# Fitting a minibinder to a DUF7683 domain-containing protein

The binder covers a surface of strands and neighbouring loops on its target, a DUF7683 domain-containing protein. Aromatic side chains lie among acidic ones here, and exposed backbone offers partners for hydrogen bonds.

Target sequence: MSNSQITETISATPGVALVERVMTVFDNETERLVTEYPLDSFDLKDFKHQFAVTDDDDPLMYNVYPVAPKDGGFVSKYLNGEVVFDFDKNAYFIECYDAG

Starting binder sequence: MSFRRAVENPEAREELIGLYREAARIARESGELSAYLKIKKNFNRIYRGVPIPEEALEDLERLRERVDEEDRERLEEIARRVEELRRAQ

The two are predicted to dock like this:
Amino acid sequence: MSNSQITETISATPGVALVERVMTVFDNETERLVTEYPLDSFDLKDFKHQFAVTDDDDPLMYNVYPVAPKDGGFVSKYLNGEVVFDFDKNAYFIECYDAG
Amino acid sequence: MSFRRAVENPEAREELIGLYREAARIARESGELSAYLKIKKNFNRIYRGVPIPEEALEDLERLRERVDEEDRERLEEIARRVEELRRAQ
């Protein structure tokens, strides 16, 4: 009995855009992008619940959502490294980049 | 005046998507976070075929005044094309 999962080859359906889910970091004083982190194993349902995203407005969560201090622990679970939040210095956002 | 018809026309919508994507990139790289957030919200509305407010052009105008000369010239072209697409409907 094999423990290996078969890796599915994902064929791009014509017209379906692949997106990148990231957390961006902006400096509060300069308002410039400092860096960004990919969100590993992004779960759309869990993020929509955490950020109270409604299907009427943004069913695929494509908009930019601020990360408040209350959201830091949740988001940390999807960061592939230790990120120390400093909300006095930085603003953090959940973003979605289209493949365009 | 409304972008409703331009957003509902598939060819105009595709072009608006490209224009707003570029405007958002310029705002982000220029350190214009407030403009970036507003432009990105309207980008998503255009992407989904949902109407955007007429004030959306004002966001592009305000960004143009805050960026360097090269980006300003590009934003002028973007704004002109957005206005043309709006009026063509």

The 89-residue minibinder meets this surface with its first two helices. Each design makes one or more changes to the current lead, the best binder so far. All structures and binding outcomes come from computer modelling of the interface, and none is measured.

## The two helices against the target's strands

The first design combines Ser30Thr in the loop between the helices with Leu33Phe, Leu37Gln and Phe43Met in helix 2. Binder Leu33 rests against target Phe26, Glu31 and Phe93, and binder Leu37 against target Val64 and Phe93. The serine and phenylalanine only graze target Arg32 and Asp98, respectively. For binding to the target, the combination is predicted to be strongly detrimental. No reliable bound arrangement emerges, perhaps because a larger ring and a polar amide disturb a hydrophobic patch.

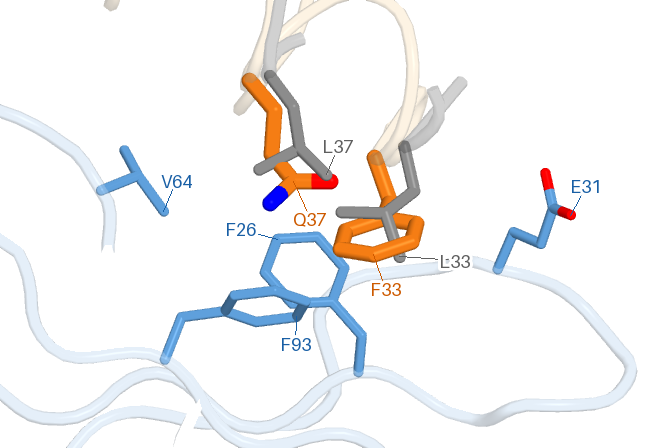
Leu33Phe and Leu37Gln, with old side chains in gray, new ones in orange, and target Phe26, Glu31, Val64 and Phe93 in blue. Dashes in these pictures mark polar contacts in a single prediction; a bond that most other predictions lack is treated as absent in the text.

Next, Glu29Ser in helix 1 accompanies Asn44Gln in helix 2. The glutamate makes a backbone hydrogen bond to target Arg32, while the asparagine lies against target Tyr62 and hydrogen-bonds to target Asn63. Here the pair sharply lowers predicted binding. The binder cannot be placed with confidence. Glutamine may carry its amide too far for the site, though either change could be responsible.

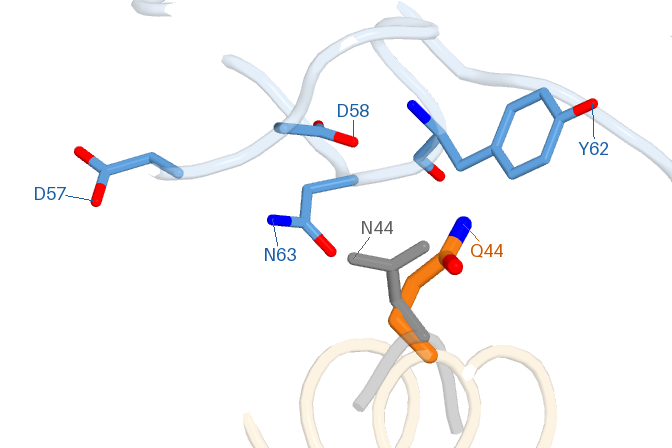
Asn44Gln beside target Asp57, Asp58, Tyr62 and Asn63.

Ala24Tyr replaces a small helix 1 residue that has no consistent contact with the target. With this change, the binder ends up binding far better in the model. The new ring lies against target Tyr97, probably filling space that alanine's methyl group cannot reach and burying aromatic surface. This design becomes the current lead.

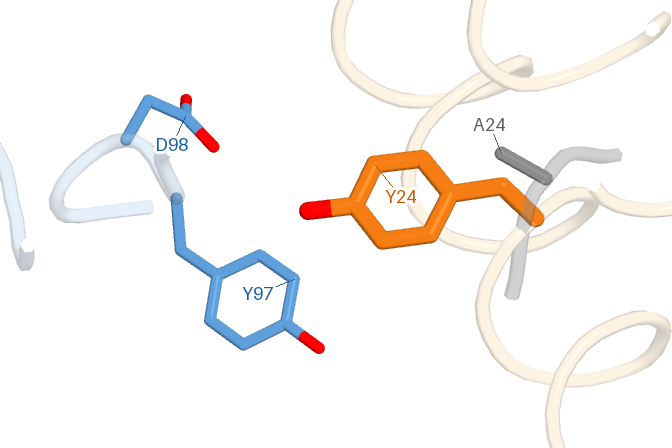
Ala24Tyr beside target Tyr97 and Asp98.

Arg28Gln and Glu29Asp in helix 1 now join Phe43Tyr and Tyr47Leu in helix 2. Binder Arg28 touches target Phe26 and Leu33 and hydrogen-bonds to target Tyr97, while binder Glu29 has its backbone bond to target Arg32. The phenylalanine grazes target Asp98, and the outgoing tyrosine contacts target Tyr62 and Asp98. Under these changes, the interface is expected to become stronger.

Binder Gln28 keeps the bond to target Tyr97, leaves target Phe26, and adds a backbone-to-backbone hydrogen bond to its contact with target Leu33. Binder Asp29 preserves the backbone bond, and binder Leu47 retains only target Tyr62. Binder Tyr43 lies against target Asp98 and hydrogen-bonds to both its side chain and backbone. Elsewhere, binder Lys40 and Arg48 gain contact with target Tyr97 and Tyr62, respectively, while binder Leu37 loses target Phe93. The added hydrogen bonds plausibly help, but no single change can take the credit. All four carry forward.

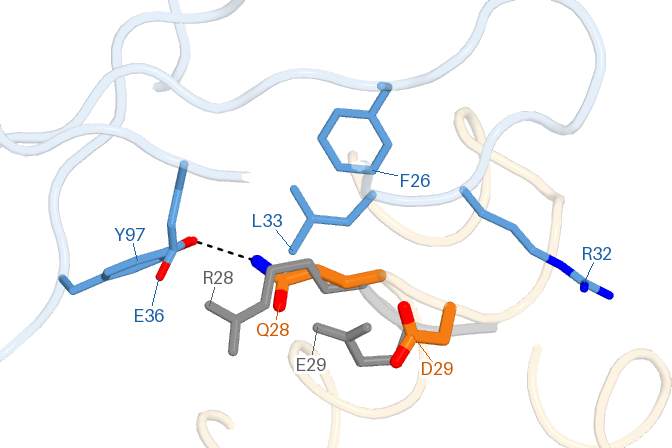
Arg28Gln and Glu29Asp near target Phe26, Arg32, Leu33 and Tyr97.

## The rim and the target's acidic loop

Arg13Leu in helix 1 is paired with Arg48Lys in helix 2. Binder Arg13 brushes target Gly15, while binder Arg48 hydrogen-bonds to the backbone of target Asp57 and leans on target Tyr62. With both in place, the modelled binder appears to fall far short of the current lead. It has no dependable bound position, so there are no new contacts to explain the loss.

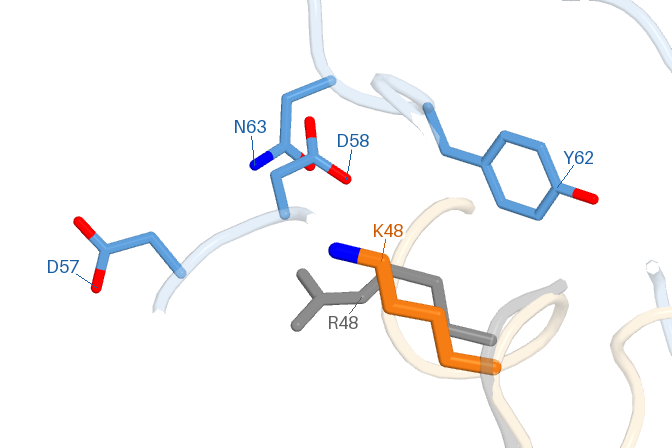
Arg48Lys overlaid on the earlier design's pose, near target Asp57, Asp58, Tyr62 and Asn63.

Another design pairs Arg48Lys with Glu32Gln, at a binder loop residue that only skims target Glu31. For binding to the target, this pair is predicted to be neutral. The glutamine remains marginal. The lysine stays against target Tyr62 and trades the backbone bond for a salt bridge with target Asp58 and a hydrogen bond to target Asn63. Binder Asn44 stops resting on target Tyr62, so gains and losses may cancel. The current lead stays.

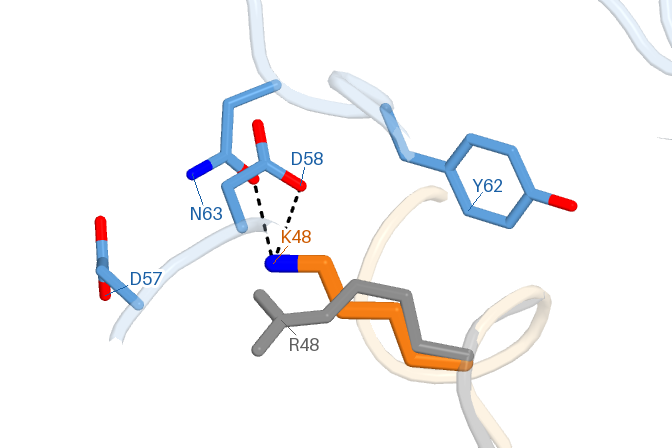
Arg48Lys among target Asp57, Asp58, Tyr62 and Asn63.

Arg13Leu is then made alone, removing the arginine beside target Gly15. Here the change keeps computed binding about steady, and it is not kept. Leucine settles against target Pro14, binder Asp29 gains a salt bridge with target Arg32, and binder Leu47 gains a backbone hydrogen bond to target Thr13. Extra contacts evidently need not improve a design. Both arginine replacements are thus tolerated in separate designs, and the contacts do not explain their poor showing together.

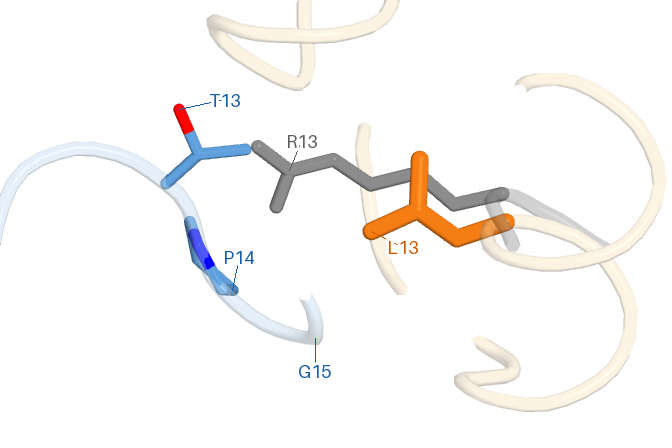
Arg13Leu beside target Thr13, Pro14 and Gly15.

## Along the face of helix 2

Ile17Leu and Tyr24Ala in helix 1 come with Leu33Tyr and Arg48Ile in helix 2. The first two old residues contact target Asp98 and Tyr97, respectively. The leucine sits on the target's Phe26 and Phe93 patch with a backbone bond to target Glu31, and the arginine reaches target Asp57 and Tyr62. As for this set, the binder ends up with far worse predicted binding. No convincing complex forms. Undoing the helpful tyrosine probably contributes, although the other changes may also cost.

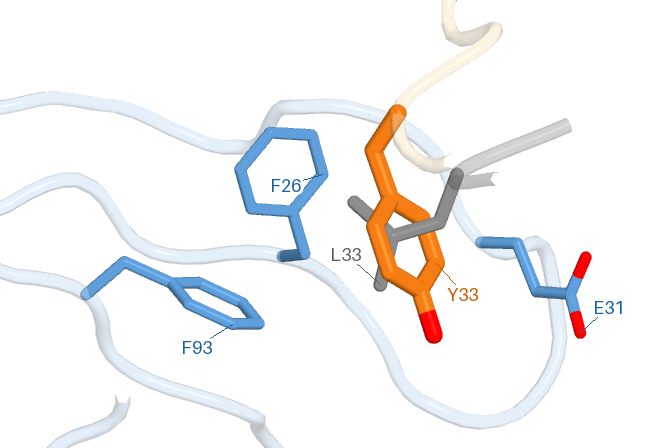
Leu33Tyr beside target Phe26, Glu31 and Phe93.

The next design carries Arg13Ala, Leu37Ile, Lys40Asn and Tyr43Pro. The arginine and leucine lightly touch target Gly15 and Val64, respectively, and the tyrosine bonds to target Asp98. Binder Lys40 lies across target Val64 and Tyr97, forms a salt bridge with target Glu95 and hydrogen-bonds to the backbone of target Cys96. Under these changes, the interface is expected to become much weaker. The binder's placement is uncertain. Asparagine lacks lysine's reach and charge, and proline tends to break helices, so either is a plausible cause.

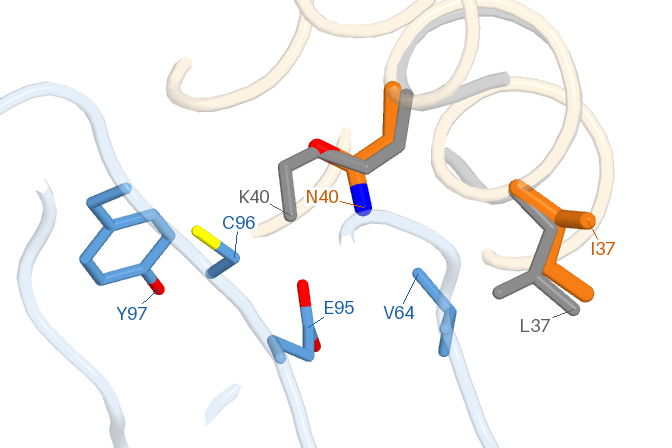
Lys40Asn and Leu37Ile overlaid on the earlier design's pose, near target Val64, Glu95, Cys96 and Tyr97.

Asp29Ser, Tyr36His, Leu47Phe and Arg48Phe follow. The aspartate has its backbone bond to target Arg32, and binder Tyr36 lies against target Phe26 and Glu95, hydrogen-bonding to the latter. The leucine and arginine share target Tyr62, with the arginine also bonding to target Asp57. With these in place, the binder is predicted to underperform the current lead by a wide margin.

Serine and histidine preserve their predecessors' contacts. Both phenylalanines touch target Tyr62, with binder Phe47 also reaching target Asp98 and binder Phe48 target Leu60. Binder Asn44 gains a hydrogen bond to target Asn63. However, the bond to target Asp57 goes, binder Lys40 loses its salt bridge, and binder Tyr43 loses its bond to the target backbone. Added hydrophobic contact may be poor compensation for these polar interactions.

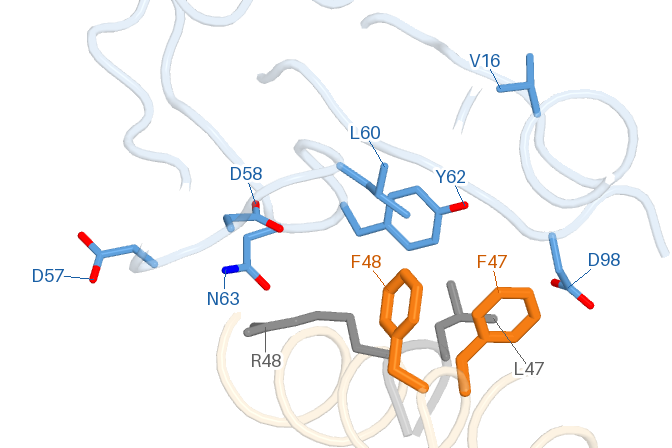
Arg48Phe and Leu47Phe near target Asp57, Leu60, Tyr62 and Asp98.

Met1Ser is combined with Arg48Lys. The methionine, at the binder's N-terminus, has no lasting target contact, while the arginine meets target Tyr62 and the backbone of target Asp57. For binding to the target, the pair is predicted to be beneficial, and both changes enter the current lead. Serine makes no steady contact. Lysine again forms a salt bridge with target Asp58, bonds to target Asn63 and touches target Tyr62, while binder Asn44 loses its packing there. A positive charge seems to suit this acidic loop, but the same contacts appear in the neutral design with Glu32Gln, so they do not fully explain the gain.

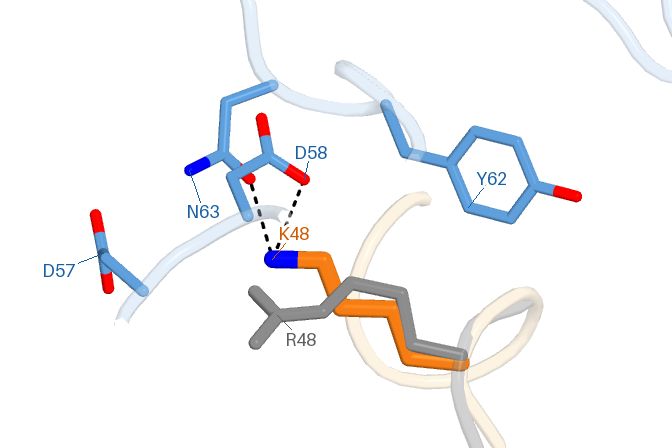
Arg48Lys with target Asp57, Asp58, Tyr62 and Asn63.

## Around the turn between the helices

Ile17Gln, Asp29Glu, Leu33Asp and Tyr43Lys are made together. The isoleucine and tyrosine both contact target Asp98, the aspartate now only brushes target Arg32, and the leucine covers target Phe26, Glu31 and Phe93. Here the changes greatly lower modelled binding. No trustworthy arrangement results. One likely problem is that binder Asp33 would put a negative charge against two aromatic rings and a glutamate.

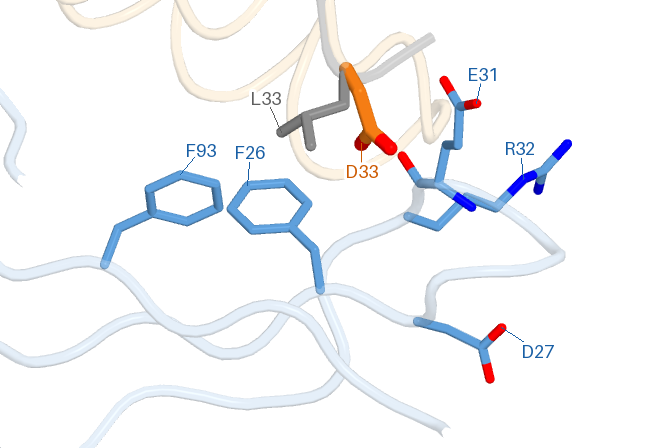
Leu33Asp overlaid on the earlier design's pose, near target Phe26, Glu31 and Phe93.

Leu33Ile alone swaps the leucine on that patch for its isomer. With this change, the binder ends up binding far worse in the model, with no well-defined position on the target. Size and hydrophobicity are nearly unchanged, which points to shape. Isoleucine branches closer to the backbone and may fit the patch or the helix less comfortably.

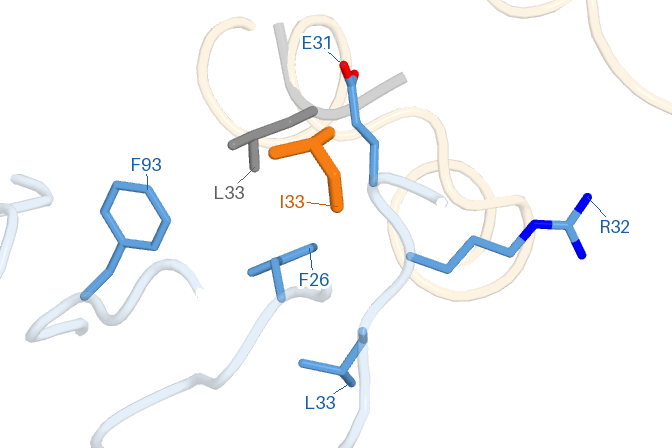
Binder Leu33Ile overlaid on the earlier design's pose, near target Phe26, Glu31, Arg32 and Phe93.

Gln28Tyr and Asp29Glu alter the end of helix 1. The glutamine contacts target Leu33, pairs with its backbone and hydrogen-bonds to target Tyr97, while the aspartate skims target Arg32. Under this pair, the interface is expected to become far weaker. The bound geometry is unresolved. A bulky ring might obstruct the close approach of the backbones, but its effect cannot be separated from the glutamate's.

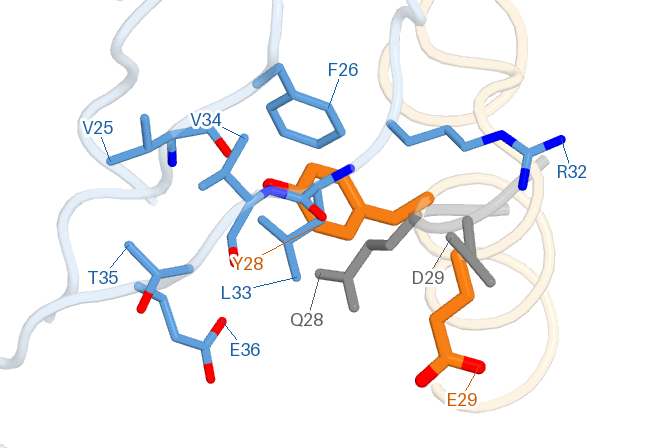
Gln28Tyr and Asp29Glu overlaid on the earlier design's pose, near target Phe26, Arg32, Leu33 and Glu36.

## The target's tyrosines and their neighbours

Tyr24Ser, Tyr36Arg, Asn44Val and Ile52Ser form the next design. Binder Tyr24 rests on target Tyr97, and binder Tyr36 on target Phe26 and Glu95. The asparagine now hydrogen-bonds to the backbone of target Tyr62, while the isoleucine, in a loop, has no stable target contact. With these in place, the modelled binder appears to trail the current lead badly. It finds no reliable placement, plausibly because two rings and a hydrogen-bonding amide disappear at once.

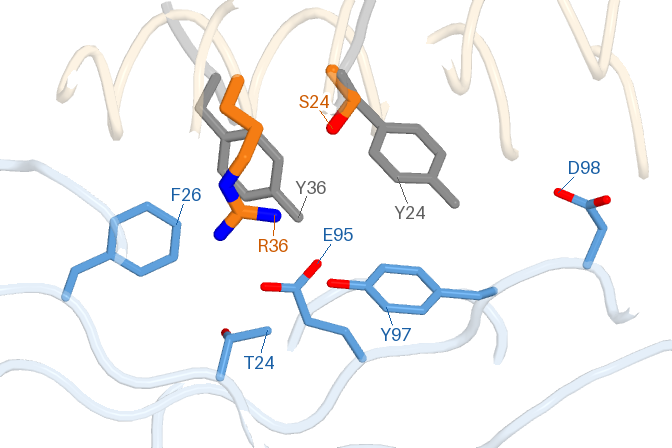
Tyr36Arg and Tyr24Ser overlaid on the earlier design's pose, near target Phe26, Glu95 and Tyr97.

Another design combines Gln28Leu, Asp29Tyr, Gly31Gln and Leu47Lys. The glutamine engages target Leu33 and Tyr97, and the leucine target Tyr62. The aspartate grazes target Arg32, and the loop glycine grazes target Thr30, Glu31 and Arg32. For binding to the target, the set is computed to be highly detrimental. The complex is too uncertain to read. Leucine cannot make glutamine's side-chain hydrogen bond, and replacing glycine may strain the turn.

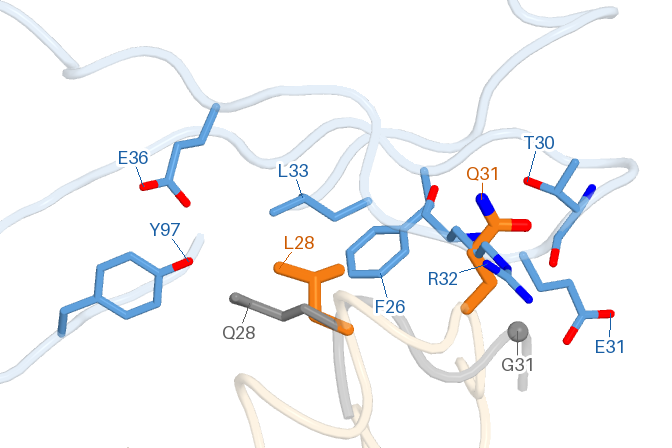
Gln28Leu and Gly31Gln overlaid on the earlier design's pose, near target Thr30, Glu31, Arg32, Leu33 and Tyr97.

Tyr24Phe removes the hydroxyl from the ring against target Tyr97, while Asn44Tyr replaces the amide bonded to the backbone of target Tyr62. Here the pair lowers predicted binding substantially. Phenylalanine keeps the ring contact, the new tyrosine bonds to target Asp58 and touches target Tyr62 and Asn63, and binder Leu37 settles on target Val64. However, binder Lys48 loses its salt bridge, and binder Ile17 and Tyr43 no longer press against target Asp98. The larger residue may shift the binder, though a cost from the missing hydroxyl cannot be excluded.

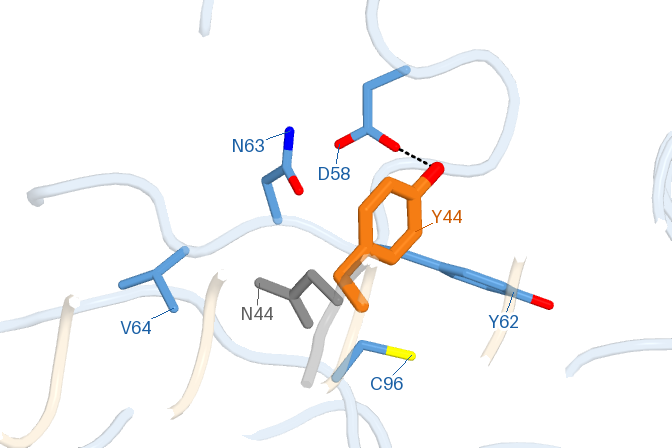
Asn44Tyr among target Asp58, Tyr62, Asn63 and Val64.

Gln28Met and Tyr36His replace the glutamine bonded to target Leu33 and Tyr97 and the tyrosine against target Phe26 and Glu95. As for this pair, the binder ends up with much poorer predicted binding and no credible bound arrangement. Histidine preserves the tyrosine's contacts in an earlier design, which casts suspicion on losing the glutamine's amide. That design also fares badly, however, so neither change is cleared.

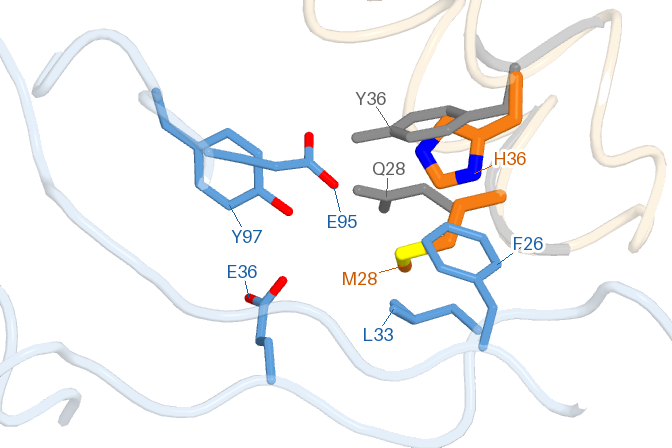
Gln28Met and Tyr36His overlaid on the earlier design's pose, near target Phe26, Leu33, Glu95 and Tyr97.

## The whole interface

The best design overall carries Met1Ser, Ala24Tyr, Arg28Gln, Glu29Asp, Phe43Tyr, Tyr47Leu and Arg48Lys. Its interface is modelled with confidence, and it is predicted to bind far better than the starting binder.

Final binder sequence: SSFRRAVENPEAREELIGLYREAYRIAQDSGELSAYLKIKKNYNRILKGVPIPEEALEDLERLRERVDEEDRERLEEIARRVEELRRAQ

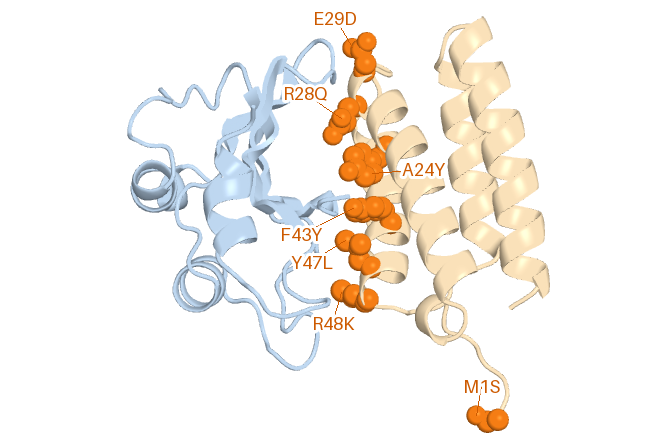
The final complex, with the target in pale blue, the binder in pale orange and side chains that differ from the start as orange spheres.

On binder helix 1, the predictions favor tyrosine at position 24 to cover target Tyr97, the only gain traced to a single change. They also favor glutamine at 28, where the two backbones meet and its amide can reach the same target tyrosine. Binder Ile17 and Arg21 supply packing and a salt bridge at target Asp98.

On binder helix 2, they favor leucine at 33 for the target's Phe26 and Phe93 patch, then side chains that combine packing with polar bonds: tyrosine at 36 and lysine at 40 around target Glu95, and tyrosine at 43 for target Asp98. A compact asparagine at 44, leucine at 47 and a positive residue at 48 fit the loop around target Tyr62.

The predictions disfavor even isoleucine at binder position 33. Less certainly, because the changes come in groups, they disfavor replacing the glutamine at 28, enlarging position 44, putting proline in helix 2, or exchanging the charge at 48 for hydrophobic bulk. Overall, they favor filling open space beside the target's aromatic rings while preserving the bonds to its acidic side chains and backbone.